Student: The target is an N-acetyltransferase domain-containing protein, with this sequence: MMAPVQHWHNGEYVVTTDKSQMDIGAIHRYLTRSSWAAGIDYATVARSIENSLNFGLFHQQQQIGFARFITDYATFAYLCDVYVLEECQGKGLGGWLIECCQSHPVVNTLRRLLLFTSTAPWLYQKFGYQPVNKPDYAWTITRPDIYQANRDVQT

The starting nanobody, numbered sequentially along its chain, is: QVQLVESGGGMVQPGGSLRLSCAASGFEVSDFMMSWVRRAPGKGPEWVSTILRSRRSTNYADSVKGRFTISRDNAKNTLYLQMNSLKPEDTALYYCAAYSYQARKNHWGQGTQVTVSS

In silico complex, binder last:
């Protein structure tokens, strides 16, 4: 059973988990130019949203931010694709978005939450995330050029 | 020491209103994610509402949306739950909880009883 839709309100700002309200086009436009997902295509973004717990940040019905948990709703979640549009930064919205993520009822039932960040460790530390300080504990295969063909065929 | 003390419970007829309070000591309510949870007779705990540290944003269980309002007064170090349009199924022991993200730990009050009956 999928988790119930959640909403958080603060004045004109809303965070929602309602998949039907996600502006896939806006999310794709941001992610495809991001350093971590450069060249990701629309269909891949849409599929990822369908299969994840999504948090859309809206101002007056315009999507201005996003976060996504890849999760089985039972044991584990991976937080990724977190952003607030550059023109909307500096207003505490990023911290609020992450707090909404961390307050989701399902998230408090999970054995492990995971993320990777090179630019904002200070943000996640505020919510109890700790760096992995155990050598040879975490293992990864990274494919940084996985979307290179998409960029090569686009005009 | 960290303490949470709920009050404001009582008996009320259907359609009535109550305001619950949760007085905090030993910490600032503004530093915690604060929640109300209730336990009806013969049932397990049911999350009711949460107010976040940042921007004081709020979230509600579907069963109480539009009827209940969570708030806090930082000057009085107190969390509130305004309960309107009360129904018999709202009858429960209501608990206040403070969650520390850093310690990954809840602090609970003792609860206050709300009874909605004719």
């Amino acid at each position: 059973m999928m988790a119930p839709v959640q909403h958080w309100h603060n004045g004109e700002y809303v965070v929602t988990t309602d998949k039907s309200q996600m502006d896939i086009g806006a999310i794709h436009r941001y992610l495809t130019r991001s350093s971590w997902a450069a060249g990701i295509d629309y269909a891949t973004v849409a599929r990822s949203i369908e299969n994840s717990l999504n948090f859309g940040l809206f101002h007056q019905q315009q999507q201005i931010g996003f976060a996504r948990f890849i999760t089985d709703y039972a044991t584990f979640a991976y937080l990724c694709d977190v952003y607030v549009l550059e023109e909307c930064q500096g207003k505490g919205l990023g911290g609020w978005l992450i707090e909404c993520c961390q307050s989701h009822p399902v998230v408090n039932t999970l054995r492990r939450l995971l993320l990777f960040t090179s630019t904002a460790p200070w943000l996640y530390q505020k919510f109890g995330y700790q760096p992995v300080n155990k050598p040879d504990y975490a293992w990864t295969i990274t494919r940084p050029d996985i979307y290179q063909a998409n960029r090569d065929v686009q005009t | 020491q960290v303490q949470l003390v709920e009050s404001g419970g009582g008996m009320v007829q259907p359609g009535g209103s109550l305001r619950l309070s949760c007085a905090a000591s030993g910490f600032e309510v503004s530093d915690f994610m604060m929640s109300w949870v209730r336990r009806a007779p013969g049932k397990g705990p049911e999350w009711v509402s949460t107010i976040l540290r940042s921007r004081r944003s709020t979230n509600y269980a579907d069963s109480v949306k539009g009827r209940f309002t969570i708030s806090r007064d930082n000057a009085k170090n107190t969390l509130y739950l305004q309960m309107n349009s009360l129904k018999p199924e709202d009858t429960a022991l209501y608990y206040c909880a403070a969650y520390s993200y850093q310690a990954r730990k809840n602090h609970w009050g003792q609860g206050t009883q709300v009874t909605v009956s004719s």

Every structure and every effect on binding here is computed, reflecting how a predictive model judges the interface, and none is measured.

What does Y101D/R104F in the binder's CDR3 do?

Tutor: It is predicted to bind far worse, so the starting design remains the reference. Tyr101 hydrogen-bonds to target Glu99 and rests against both it and Phe127, while binder Arg104 bonds to the backbone of target Gly128. The candidate cannot be placed reliably on the target. Aspartate may repel Glu99, but the two substitutions are not separated.

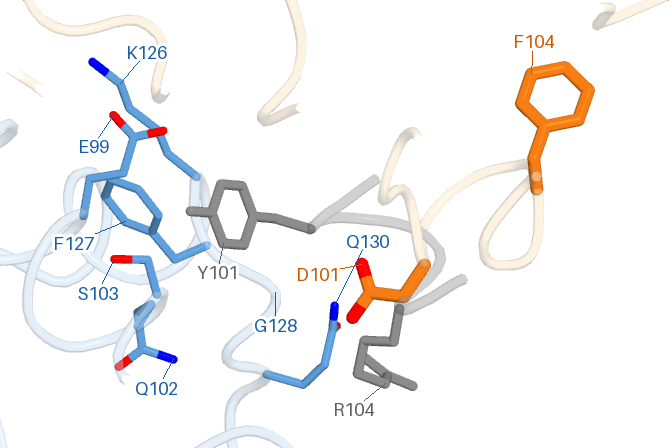
Y101D/R104F laid onto the reference pose near target Glu99, Phe127 and Gly128, with old side chains gray, new ones orange and target residues blue. In every panel, a dashed line is a polar contact in that particular model; the text counts only contacts that most of the models share.

Student: What about R55I, in CDR2?

Tutor: This candidate comes out behind in the prediction. Arg55 lies against target Asn10, Leu93 and Trp96, and hydrogen-bonds with Asn10 and the Lys91 backbone. With isoleucine, no dependable pose emerges. A short, branched side chain may be unable to span that patch.

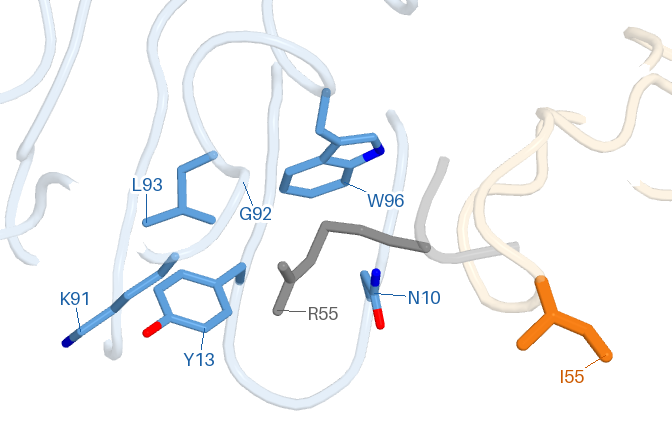
R55I laid onto the reference pose near target Asn10, Lys91, Leu93 and Trp96.

Student: And R55F?

Tutor: It is a far better predicted binder and becomes the reference. Phe55 gives up arginine's hydrogen bonds and sits against target Asn10, Gly92 and Trp96, while binder Ser57 gains a bond to the backbone of target His9. Since isoleucine is also hydrophobic, the advantage probably lies in the ring's broad, flat shape.

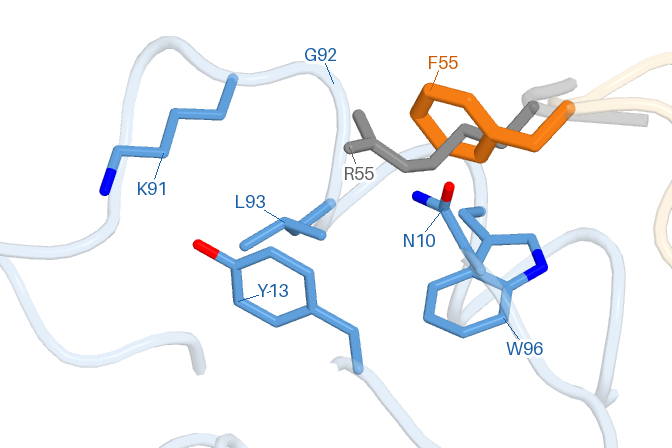
R55F beside target Asn10, Gly92 and Trp96.

Student: How does S54G fare next door?

Tutor: It is predicted to bind worse. Ser54 touches target Trp96 and hydrogen-bonds to Glu99 through both backbone and side chain. Glycine keeps only the backbone bond, and packing against Glu99 shifts from binder Tyr101 to Arg53. Having a side chain here appears useful.

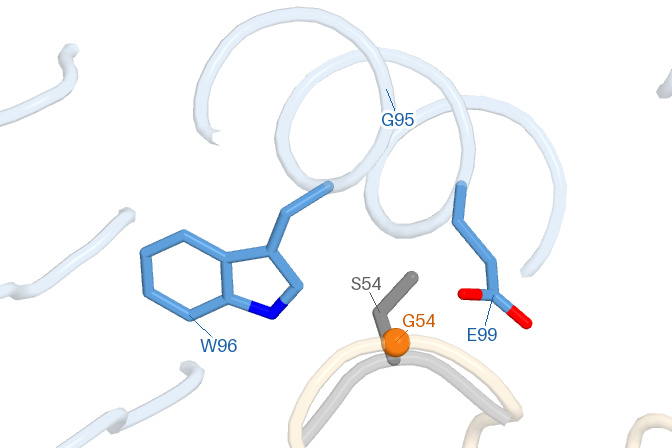
S54G beside target Gly95, Trp96 and Glu99.

Student: What happens with M33R/S54I?

Tutor: The pair comes out ahead in the prediction, and both join Phe55 in the reference. In CDR1, Met33 only contacts target Ser103. Arg33 keeps that contact and adds hydrogen bonds to the target's Asn108 and Gln102 backbone. Ile54 trades serine's hydroxyl bond for wider packing along the target helix, over Gly95, Trp96 and Glu99. Binder Ser57 also gains contact with target Trp8. Either substitution, or both, could supply the gain.

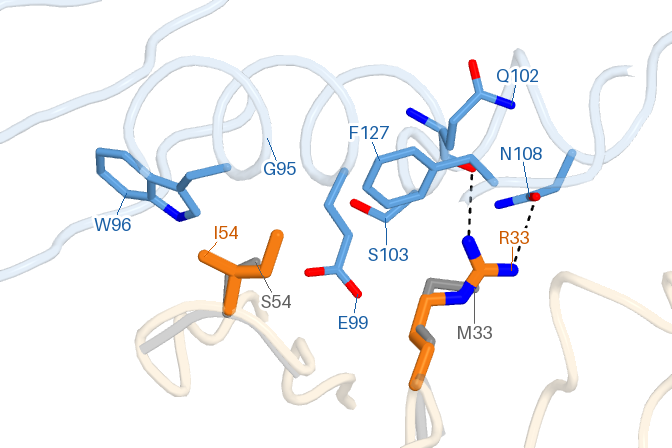
M33R/S54I with target Gly95, Trp96, Glu99, Gln102, Ser103 and Asn108.

Student: What does I54Q do from there?

Tutor: It gives a poorer predicted binder. Glutamine still meets target Trp96 and Glu99, but replaces the packing on Gly95 with a hydrogen bond to its backbone. Binder Arg33 and Tyr101 also gain bonds to target Ser103. Extra hydrogen bonds need not help, since polar groups must shed water to form them, and this spot seems to prefer nonpolar contact.

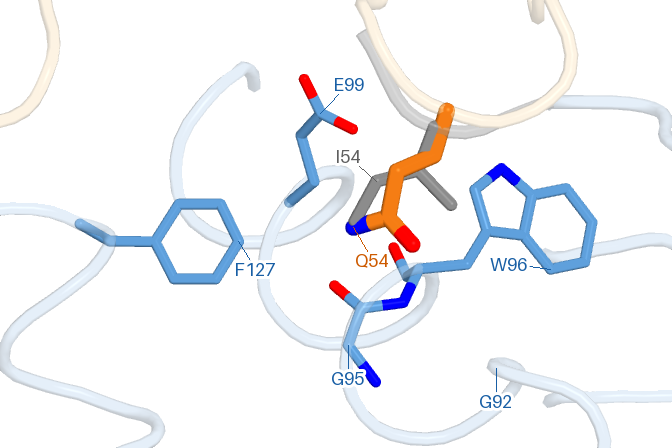
I54Q beside target Gly95, Trp96 and Glu99.

Student: And R53K/N59L, both in CDR2?

Tutor: This candidate is predicted to bind worse. Lys53 retains the positive charge and the backbone bond to target Glu99, but lacks arginine's salt bridge. Leu59 still leans on target Trp8 but cannot make asparagine's hydrogen bond to Gln6. Either lost polar link could matter.

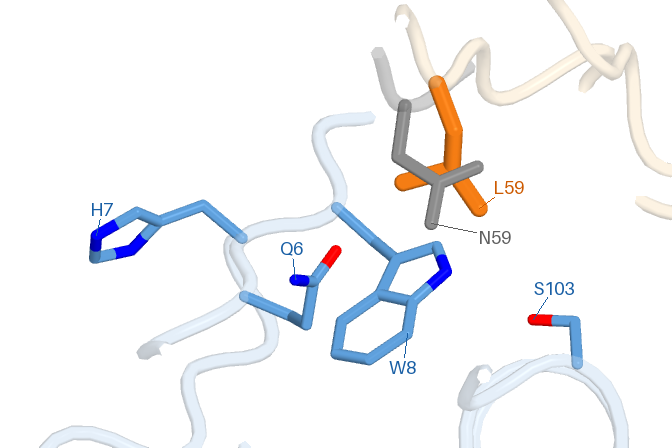
N59L near target Gln6, His7 and Trp8.

Student: How about R56G?

Tutor: It is predicted to bind better, and Gly56 is carried forward. Neither residue has a steady contact with the target, so the contacts do not explain this. Glycine might let CDR2 bend more comfortably, but that is conjecture.

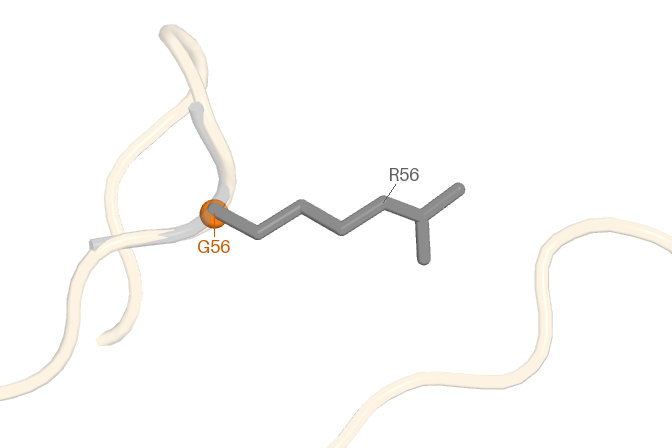
R56G, with no target residue close enough to be drawn.

Student: What is the effect of R53N?

Tutor: It comes out far behind in the prediction. Asn53 keeps the backbone bond to target Glu99 but loses both the salt bridge and the packing there. Binder Ser57 and Asn59 also lose their packing on target Trp8, as does framework Trp47 on target Pro105. Arginine's reach and charge may help seat the wider interface.

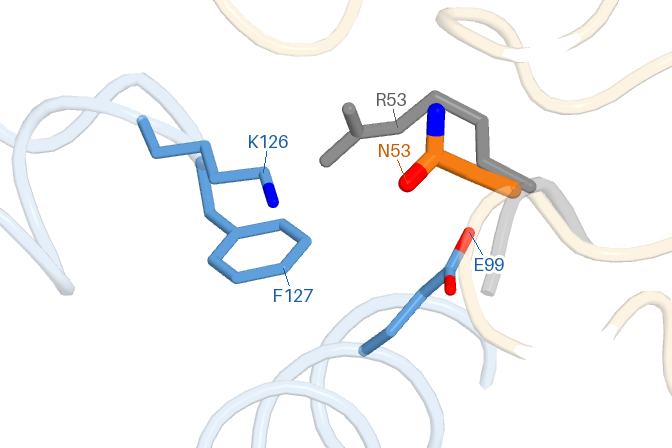
R53N near target Glu99, Lys126 and Phe127.

Student: What about F32Y/F55G?

Tutor: That is a poorer predicted binder. Position 32 in CDR1 makes no lasting target contact with either ring. Gly55 merely grazes target His9 and Asn10, where phenylalanine covered Asn10, Gly92 and Trp96. Despite some new contacts elsewhere, binder Arg53 loses its salt bridge and Arg33 its bond to target Asn108. Removing the Phe55 ring is the likelier cause, though it is not isolated.

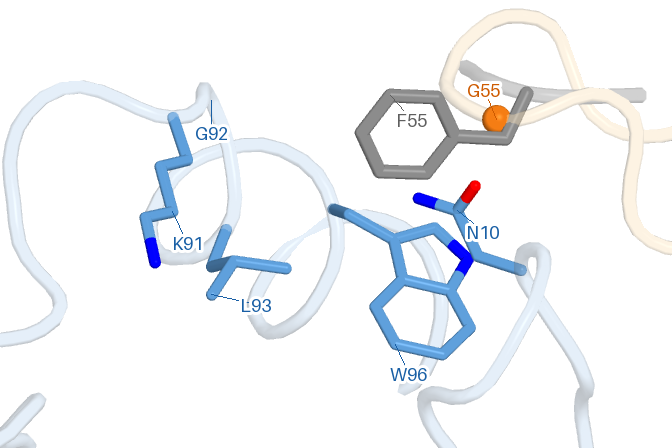
F55G beside target Asn10, Gly92 and Trp96.

Student: And L52R/I54M?

Tutor: It is predicted to bind far worse, with no trustworthy pose. In the reference, Leu52 nestles among target Trp8, Glu99 and Cys100, and binder Ile54 lies along the same target helix. A long, charged arginine may fit poorly in leucine's place, although methionine could contribute too.

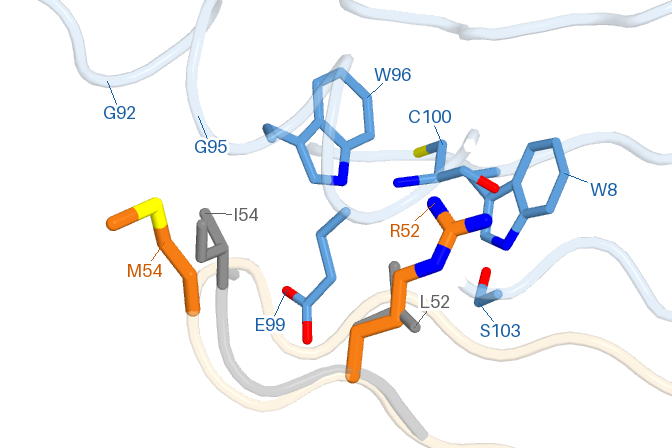
L52R/I54M laid onto the reference pose near target Trp8, Trp96, Glu99 and Cys100.

Student: How does R33S/L52Y compare?

Tutor: It falls far behind in the prediction and finds no reliable placement. Serine is probably too short for arginine's bonds to target Gln102 and Asn108, while tyrosine may crowd the space that leucine fills by target Trp8 and Cys100.

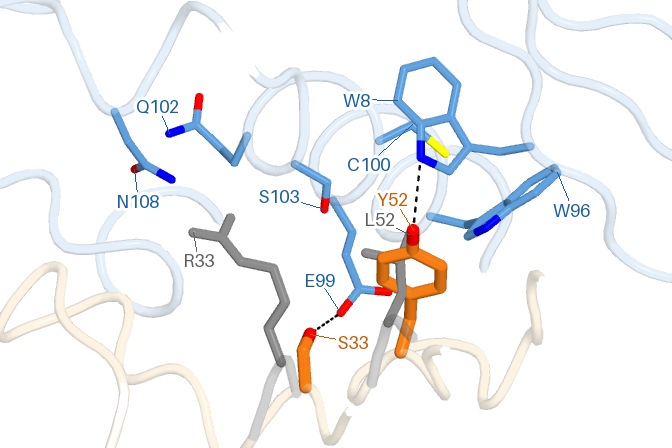
R33S/L52Y with target Trp8, Cys100, Gln102 and Asn108.

Student: What does I54Y do?

Tutor: It is predicted to bind worse. Tyrosine keeps isoleucine's contacts and also reaches target Phe127. A few contacts appear elsewhere, but binder Arg33, Trp47 and Leu52 lose theirs with target Asn108, Pro105 and Cys100, respectively. The larger ring may gain local contact by nudging the rest of the binder out of place.

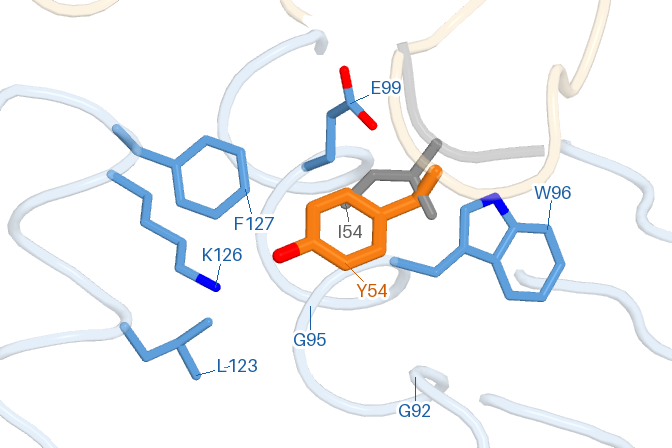
I54Y beside target Gly95, Trp96, Glu99 and Phe127.

Student: And R33W/R104T?

Tutor: This pair makes a poorer predicted binder. Trp33 rests on target Ser103 and Asn108 without arginine's hydrogen bonds. Thr104 has no steady partner, whereas Arg104 in the reference touches target Gly128 and bonds to Gln130. New packing appears elsewhere, but binder Arg53 loses its salt bridge. The lost polar links may outweigh that packing, with neither substitution singled out.

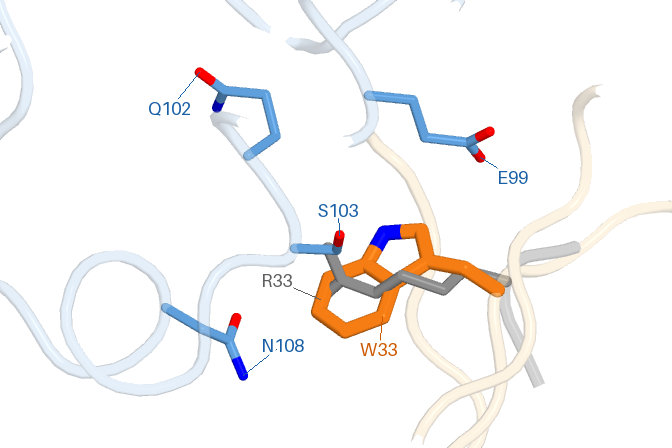
R33W near target Gln102, Ser103 and Asn108.

Student: What about Q102K in the binder's CDR3?

Tutor: It is predicted to bind about as well, and the reference stays unchanged. Binder Gln102 hydrogen-bonds to the backbone of target Lys126, while lysine makes no persistent contact. That bond seems to contribute little.

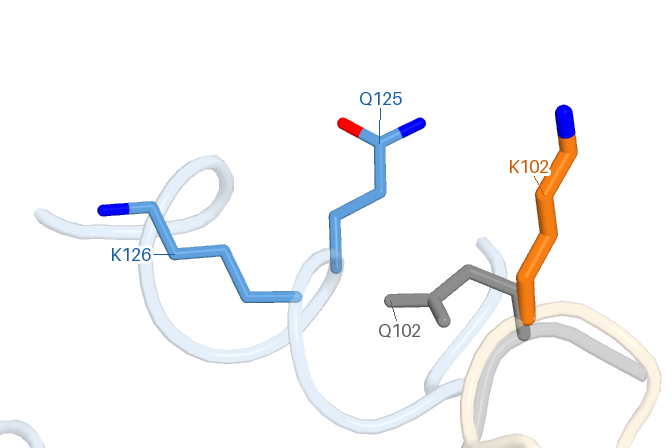
Q102K near target Gln125 and Lys126.

Student: How does R33G/L52Y fare?

Tutor: It is a far poorer predicted binder, without a credible pose. Glycine removes the side chain that reached target Gln102, Ser103 and Asn108, and tyrosine again replaces leucine beside target Trp8 and Cys100. Both Tyr52 candidates also lose Arg33, so tyrosine alone cannot be blamed.

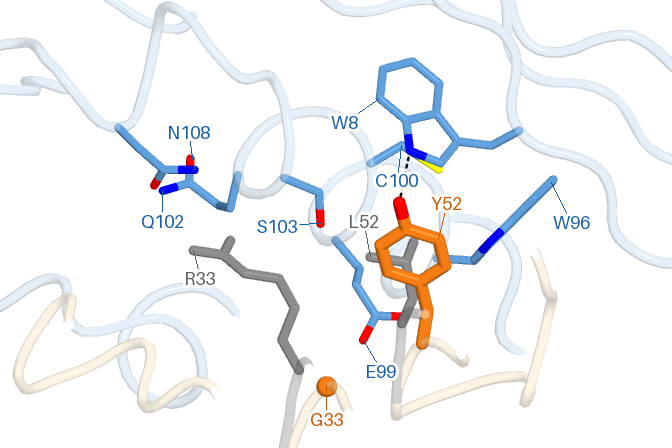
R33G/L52Y with target Trp8, Cys100, Ser103 and Asn108.

Student: And I54S/F55G?

Tutor: It comes out far behind in the prediction. Ser54 regains its side-chain bond to target Glu99 but covers less of the helix, and Gly55 only brushes target Asn10. Binder Arg33 exchanges its bonds to target Gln102 and Asn108 for a bond to Ser103. The drop exceeds that of F32Y/F55G, suggesting that Ile54 matters, though those candidates also differ at position 32.

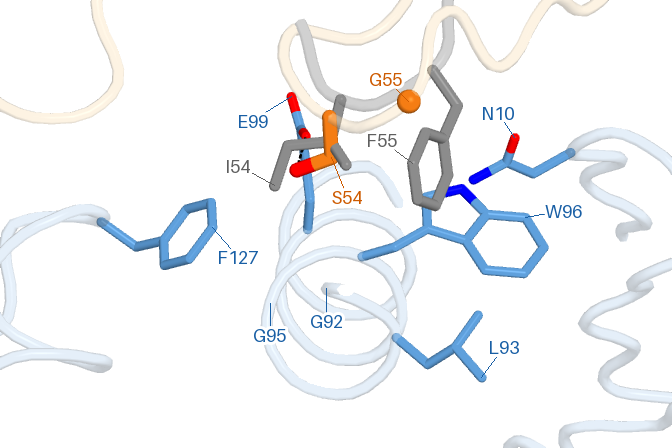
I54S/F55G beside target Asn10, Gly95, Trp96 and Glu99.

Student: Which design is best overall?

Tutor: The one carrying M33R/S54I/R55F/R56G, which is predicted to bind far better than the start and has a confidently modelled interface. Its sequence is: QVQLVESGGGMVQPGGSLRLSCAASGFEVSDFRMSWVRRAPGKGPEWVSTILRIFGSTNYADSVKGRFTISRDNAKNTLYLQMNSLKPEDTALYYCAAYSYQARKNHWGQGTQVTVSS

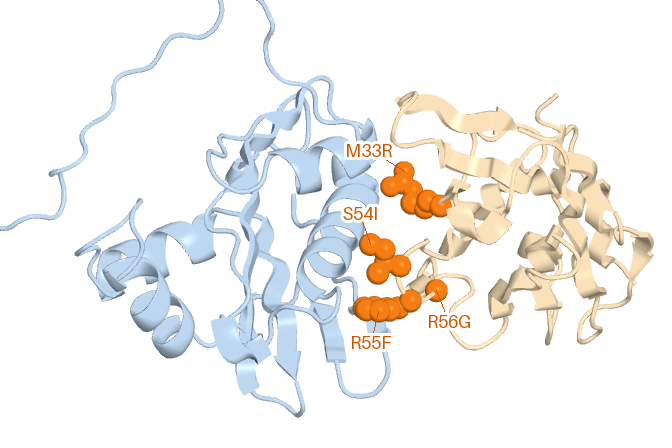
The final complex, with the target pale blue, the binder pale orange and the side chains changed by M33R/S54I/R55F/R56G as orange spheres.

Student: What does this target want from a binder?

Tutor: The predictions favor a CDR2 that fits closely against the target helix bearing Trp96 and Glu99 and the strand from Trp8 to Asn10. On the binder, that means a flat aromatic ring at 55, a compact hydrophobic side chain at 54, and arginine at 53 for the salt bridge to target Glu99. Glycine is preferred to arginine at 56, for reasons the contacts do not reveal.

The favored design also has Leu52 for packing, Arg33 reaching toward target Asn108, and Asn59, Tyr101 and Arg104 supplying hydrogen bonds, though the evidence for these comes only from paired substitutions. Binder position 102 looks more tolerant.

The predictions argue against asparagine at 53, against glycine, glutamine or tyrosine at 54, and against isoleucine at 55. Less directly, they discourage glycine at 55, bulky or charged residues at 52, and an acid at 101 facing target Glu99. A side chain's fit appears to matter more here than simply adding bulk or hydrogen bonds.